Shaping a minibinder against a glutaredoxin domain

A tryptophan on a loop was the landmark of this site, sitting just ahead of the cysteine motif in the target, a glutaredoxin domain-containing protein from Mycobacteriales. All structures and outcomes here came from computation, so they are plausible predictions that no measurement has checked.

The target sequence was: MWFVTDNSKTPGNDASTATSSDDTAAPLTMYTTSWCGYCARLKTALRSQGIEWAEIDIEADPKAAEFVGSVNGGNHVVPTVLYSDGSTATNPSITQVREKLAAL

The starting binder, 63 residues long, was: QFREKYSKSEIAMVEQDANWVHEALKNGDSEEFISKLAEKFIKAHPKYADFFYEALEEIAAAQ

Predicted complex (target, then binder):
């Protein structure tokens, strides 16, 4: 009987998939901050779709913040997504991300 | 007011966070989660705390 239930501890996440420290082939890079609510929302959607991503915290990386500003008219807008072809999207929906990834 | 005191990128950062909080409250997201993220912002940027709360009030009043 598998009713033994378990799960008192479901990690509930494959949290280990949220980052990778090397040049893995993550299909996109998300520029974020630790307090970004829109980023949290997009990550939840990416996770539910099984899409992997790399994260860069722009408050910990001044060059990343500068890059985000350069593609957003001087504003440090997060989330900003960088795709493997070098293009970016500012605060994209999960649908826009899926469509872009399908076109790559 | 605060908009003249800070750079454009600082203003955009604070306003974006305030907009998210407002939308999350309207959508009925967990207040505990919302407060946790707002608290992280204020701990990371205590000098923007007054501006952040002012931005929240402005957004709510425009509702």

The binder gathered around the target's W35 with M13 and D17 from its first helix, L37, K40 and F41 from its second, and H45 from a loop. Its Q16, W20 and E23, all on the first helix, lay against the target's Y38. Each design was built on, and compared with, the best one up to that point, which I call the template.

The first swap was D to Y at position 17, where the aspartate rested against the target's W35. In the prediction, this severely compromised binding. No reliable docked arrangement emerged, possibly because a rigid ring was too bulky so close to the target's loop.

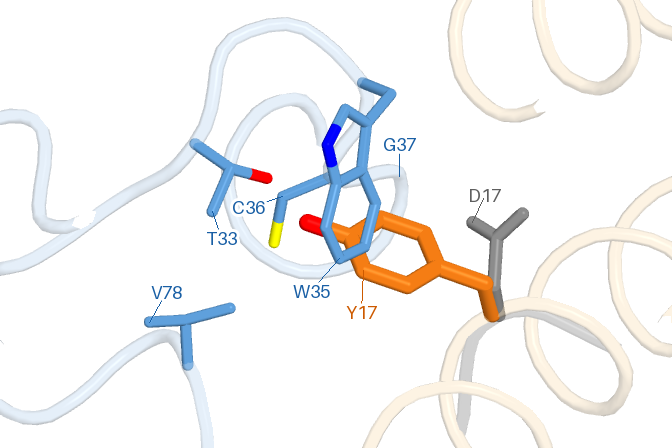
D to Y at position 17, overlaid on the template's pose, with the old side chain gray, the new one orange and target residues including W35, C36 and G37 blue. These views use one predicted model apiece and draw its polar contacts as dashes; only those that persist from model to model count as bonds in the text.

Next came E to R at position 23, replacing a glutamate that leaned on the target's Y38 and hydrogen-bonded to it. Predicted affinity fell steeply, and the binder could not be placed with confidence. With the target's R41 nearby, repulsion between positive charges was a likely cause.

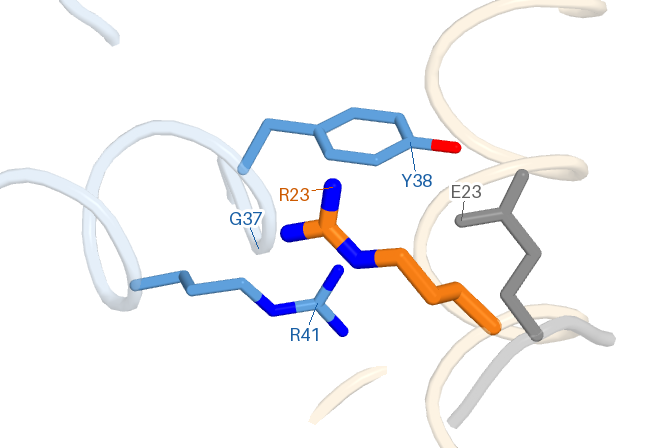
E to R at position 23, overlaid on the template's pose beside target G37, Y38 and R41.

Q to H at position 16 altered a glutamine that lay against the target's Y38 and hydrogen-bonded to the backbone of its V78. Our model estimated that binding was greatly diminished. It gave no trustworthy complex, leaving unclear why histidine fared poorly among these neighbors.

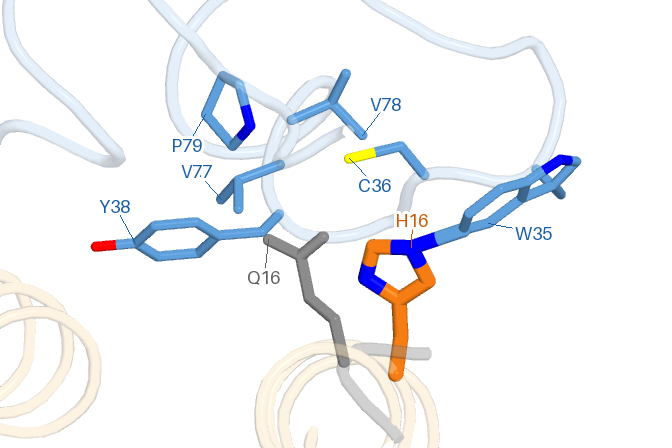
Q to H at position 16, with target residues including Y38, V77 and V78.

S to Y at position 9 enlarged a first-helix serine that only grazed the target's N75. The computed verdict was detrimental, though less so than for the preceding swaps. The binder's placement became uncertain; perhaps the ring crowded the loop around N75.

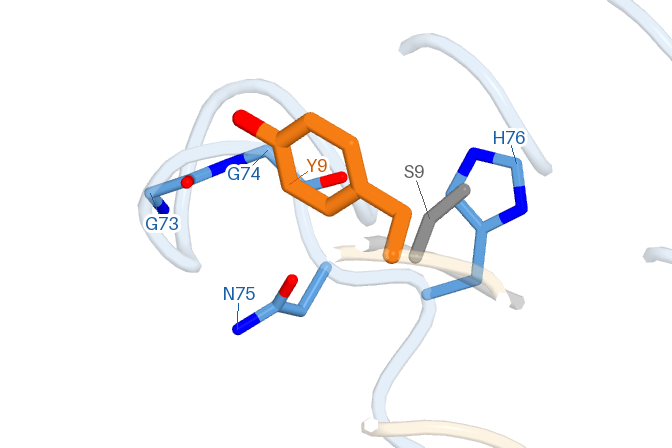
S to Y at position 9, overlaid on the template's pose near target G74, N75 and H76.

Next door, K to Y at position 8 replaced a lysine that had no lasting contact with the target. This appeared to damage modelled binding badly. No dependable pose was found, and the contacts offered no explanation.

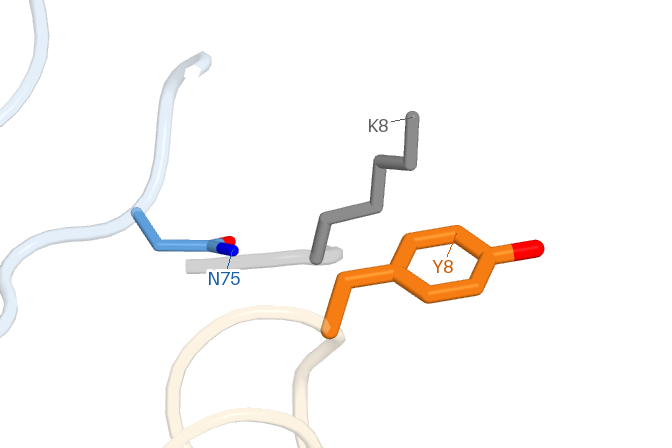
K to Y at position 8, shown with target N75.

One design combined Q to M at position 16, W to Q at position 20, K to H at position 40 and F to K at position 41. The binder's Q16 and W20 had flanked the target's Y38, bonding to the backbone at V78 and G37 respectively, while its K40 and F41 had covered W35. Expected affinity dropped far below the template's. There was no credible complex, plausibly because aromatic packing was stripped from both patches at once, though no single swap could be blamed.

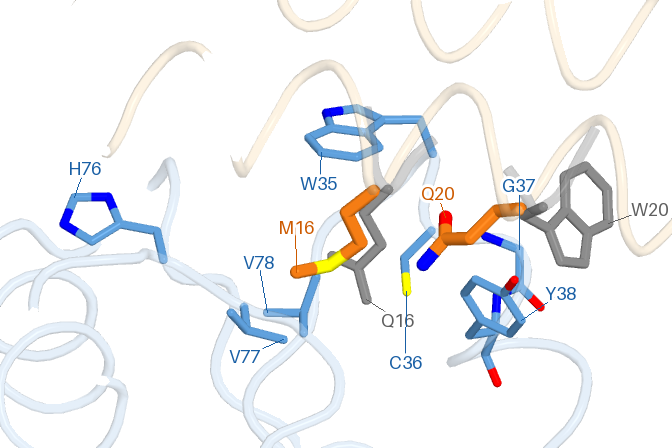
W to Q at position 20 and Q to M at position 16, overlaid on the template's pose near target W35, G37, Y38 and V78.

A to V at position 12 changed a first-helix alanine that made no consistent contact. The model estimated that this boosted binding, and the design became the template. The valine nestled against the target's N75, suggesting that a little extra bulk bridged a gap alanine had left open.

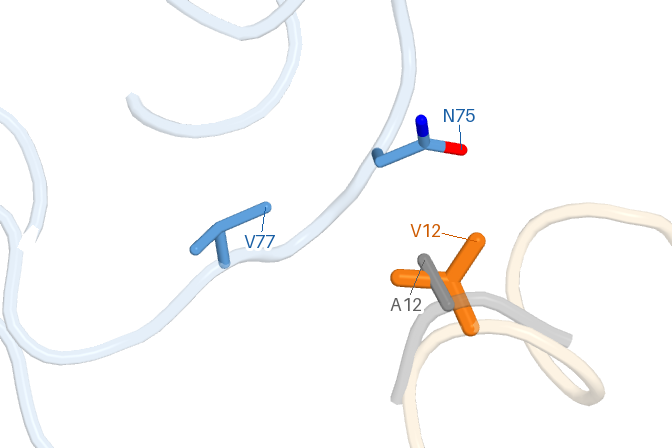
A to V at position 12, with target N75 and V77.

With V12 in place, Q to H at position 16 was tried again, the glutamine still touching the target's Y38 and bonding to the V78 backbone. The prediction was strongly unfavorable. Once more the binder had no well-defined position, so valine at 12 was evidently not enough to accommodate the histidine.

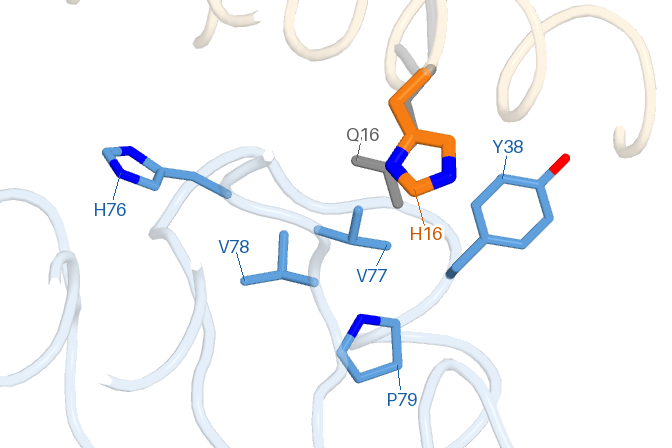
Q to H at position 16, overlaid on the template's pose near target Y38, V77 and V78.

E to D at position 23 shortened the acid that hydrogen-bonded to the target's Y38. This appeared neutral for predicted binding, and the template kept its glutamate. Aspartate made the same bond, which, set beside the arginine result, suggested that the carboxylate mattered more than its reach.

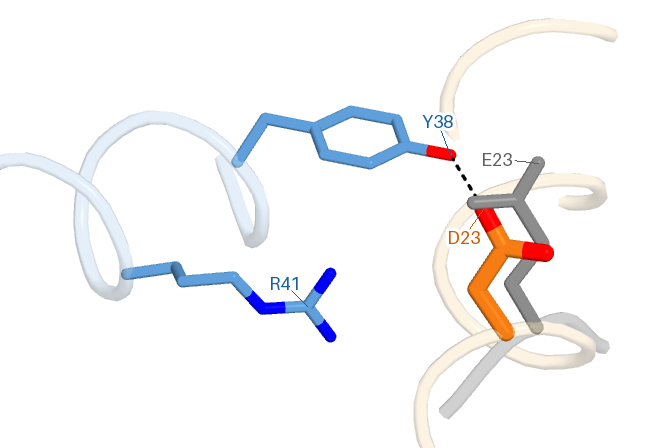
E to D at position 23, with target Y38 and R41.

Another design carried S to L at position 9, D to W at position 17, N to G at position 27 and L to Y at position 37. The serine had brushed the target's G74 and N75, the asparagine had brushed R41, and the aspartate and leucine had pressed on W35. Computed affinity fell sharply, with no convincing pose. A large ring at 17 echoed the earlier tyrosine, but any of these swaps could have contributed.

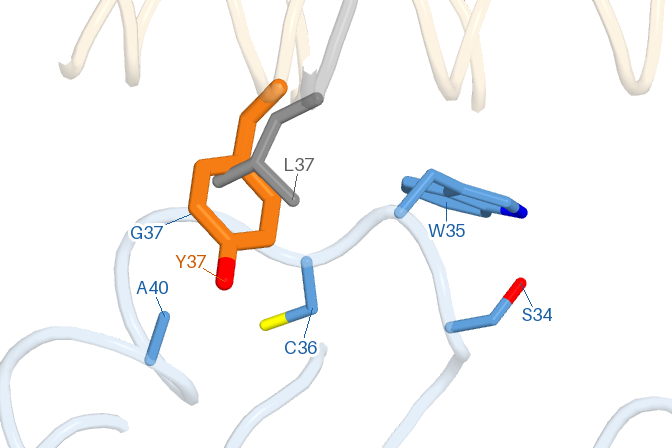
L to Y at position 37, with target residues including W35, G37 and A40.

M to R at position 13 put a charge where methionine had lain against the target's W35. The model estimated a large loss of binding and could not settle on a complex. The indole probably preferred a pliable, nonpolar neighbor to a guanidinium group, which is costly to take out of water.

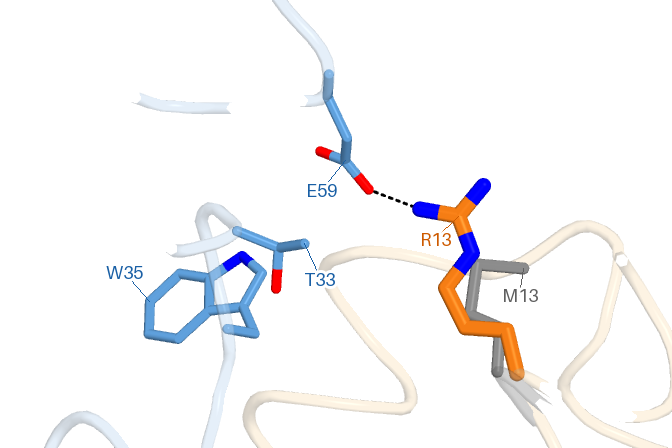
M to R at position 13, with target T33, W35 and E59.

D to E at position 17 added a methylene to the acid beside the target's W35. The computed verdict was beneficial, and glutamate joined V12 in the template. It kept the W35 contact and gained a hydrogen bond to the backbone of the target's G37. The extra length likely let the carboxylate reach the start of a helix, where free backbone amides tend to welcome negative charge.

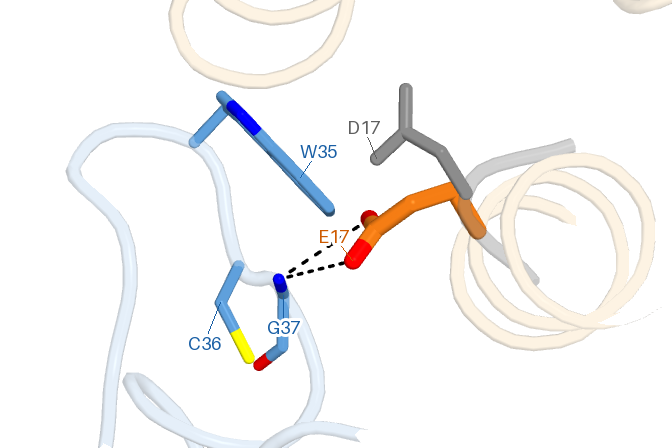
D to E at position 17, with target W35, C36 and G37.

N to D at position 27, late in the first helix, put an acid where asparagine had skimmed the target's R41. Predicted binding appeared about the same, so the swap was not kept. The binder's D27 and D29 both gained salt bridges to R41, but such pairs may have been too exposed to water to add much.

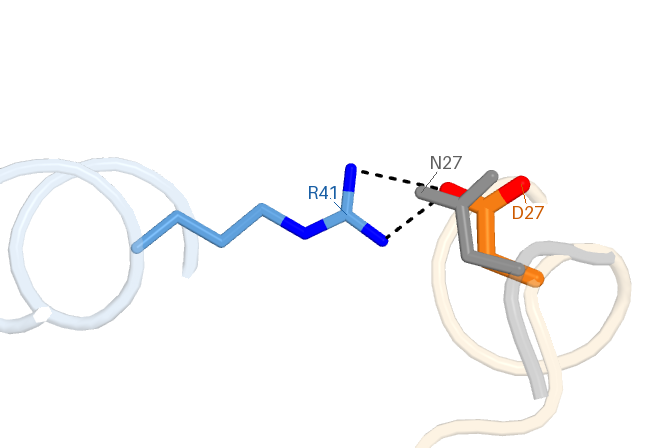
N to D at position 27, with target R41.

W to H at position 20 shrank the ring that covered the target's G37 and Y38 and hydrogen-bonded to the G37 backbone. Modelled affinity fell a long way, and no reliable pose remained. Histidine was probably too small and polar to cover the flat surface over the glycine.

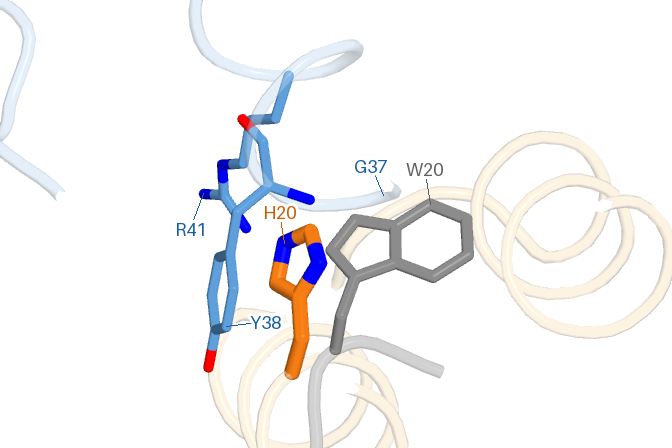
W to H at position 20, with target G37, Y38 and R41.

V to T at position 12 introduced a hydroxyl where valine, in this template, lightly touched the target's N75 and V77. The model estimated essentially no change in binding, and valine stayed. Threonine made the same glancing contacts, so the branched shape seemed to count for more than polarity.

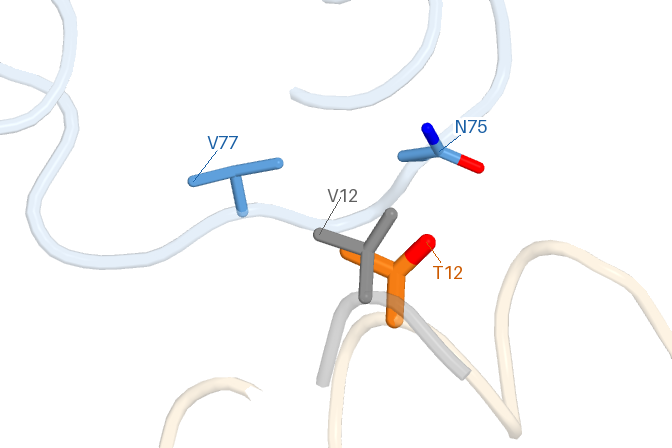
V to T at position 12, with target N75 and V77.

H to W at position 45 replaced the loop histidine that sat against the target's W35 and hydrogen-bonded to its E59. The swap was computed to be inconsequential and was not carried forward. Tryptophan kept the W35 contact without the bond; perhaps its broader ring compensated, or the bond was worth little.

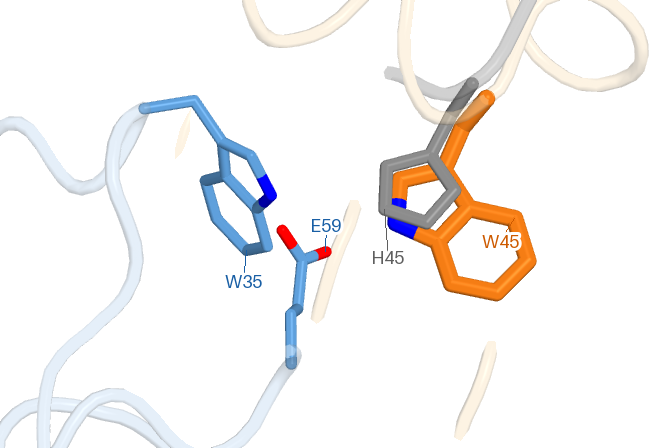
H to W at position 45, with target W35 and E59.

S to H at position 9, Q to F at position 16, E to L at position 17 and E to L at position 23 came together. The serine had skirted the target's G74 to H76. The glutamine and E17 had touched Y38 and W35 while bonding to the target backbone, and E23 had engaged Y38 and formed a salt bridge with R41. Predicted binding appeared much weaker.

The binder shifted. Its H9 met the target's E59 and P62, F16 lodged among residues including W35, I58 and V78, L17 touched W35, and L23 touched Y38 and N91. Meanwhile its M13 left W35, and W20 lost its bond to G37. The new nonpolar contacts apparently did not repay the lost polar ones, although the swaps could not be judged separately.

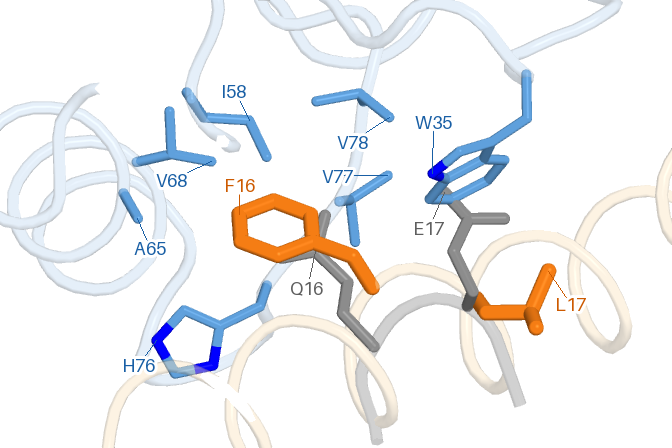
Q to F at position 16 and E to L at position 17, with the old binder overlaid on the new pose near target W35, I58, V68 and V78.

A further design joined Q to H at position 16, W to F at position 20, A to Q at position 24 and D to E at position 29. The glutamine and tryptophan had held the target's Y38 and the backbone at V78 and G37. The alanine, on the first helix, had just reached R41, and the loop aspartate had no persistent partner in this template. Predicted affinity rose greatly, and all four swaps were kept.

The binder's H16 preserved the Y38 contact and V78 bond while adding the target's V77 and N91. F20 gave up the bond to G37 but spread across G37, Y38 and R41. Q24 still only grazed R41, and E29 found no steady partner. On the second helix, A44 met the target's W35 as L37 left it, and F33 came away from the target's A40. Since histidine at 16 had twice fared badly alone, its effect seemed to depend on its company. Phenylalanine one turn away may have made room, but no design isolated that.

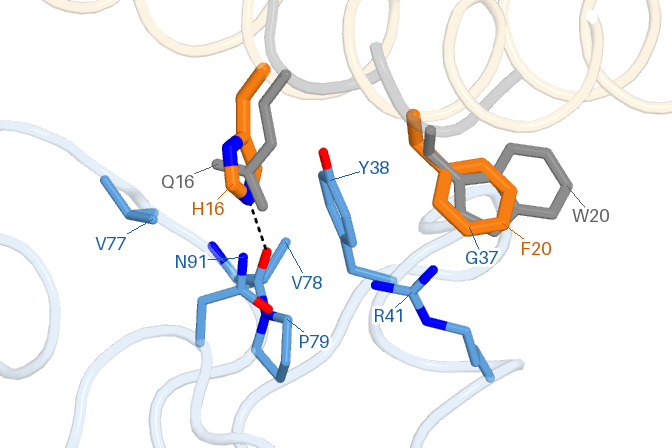
Q to H at position 16 and W to F at position 20, with target residues including G37, Y38, R41, V78 and N91.

That design was the best overall, predicted to bind far better than the starting binder and with a confidently modelled interface. It differed from the start in carrying V12, H16, E17, F20, Q24 and E29.

Its sequence was: QFREKYSKSEIVMVEHEANFVHEQLKNGESEEFISKLAEKFIKAHPKYADFFYEALEEIAAAQ

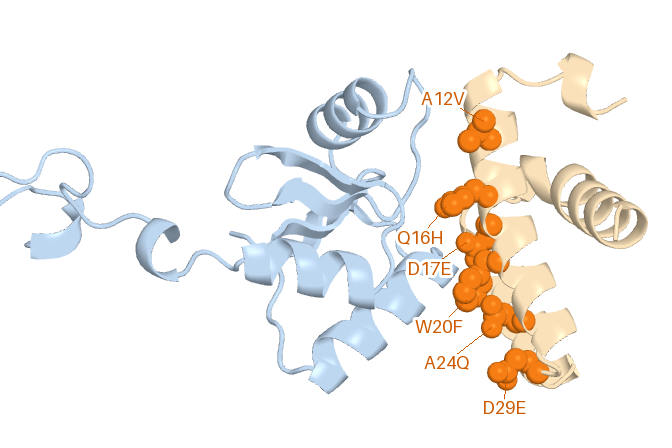
The whole final complex, with the target pale blue, the binder pale orange and side chains that differ from the start as orange spheres.

Taken together, the predictions favored a binder that enclosed the target's W35 and ran a helix past G37 and Y38. Around W35, that meant a flexible nonpolar residue at binder position 13, supported by K40, F41, A44 and a ring at 45, either histidine or tryptophan. Along the helix, they favored a small branched residue at 12, a glutamate at 17 long enough to reach the target's G37 backbone, and an acid of either length at 23 for Y38. Position 20 suited a large hydrophobic ring, and position 16 a side chain able to hydrogen-bond to the target's V78 backbone: glutamine alongside W20, or histidine alongside F20 and its accompanying swaps.

The predictions disfavored arginine at 13 or 23, tyrosine at 8, 9 or 17, a lone histidine swap at 16 or 20, and trading the polar anchors wholesale for hydrophobic residues. Extra salt bridges to the target's R41 brought no computed gain.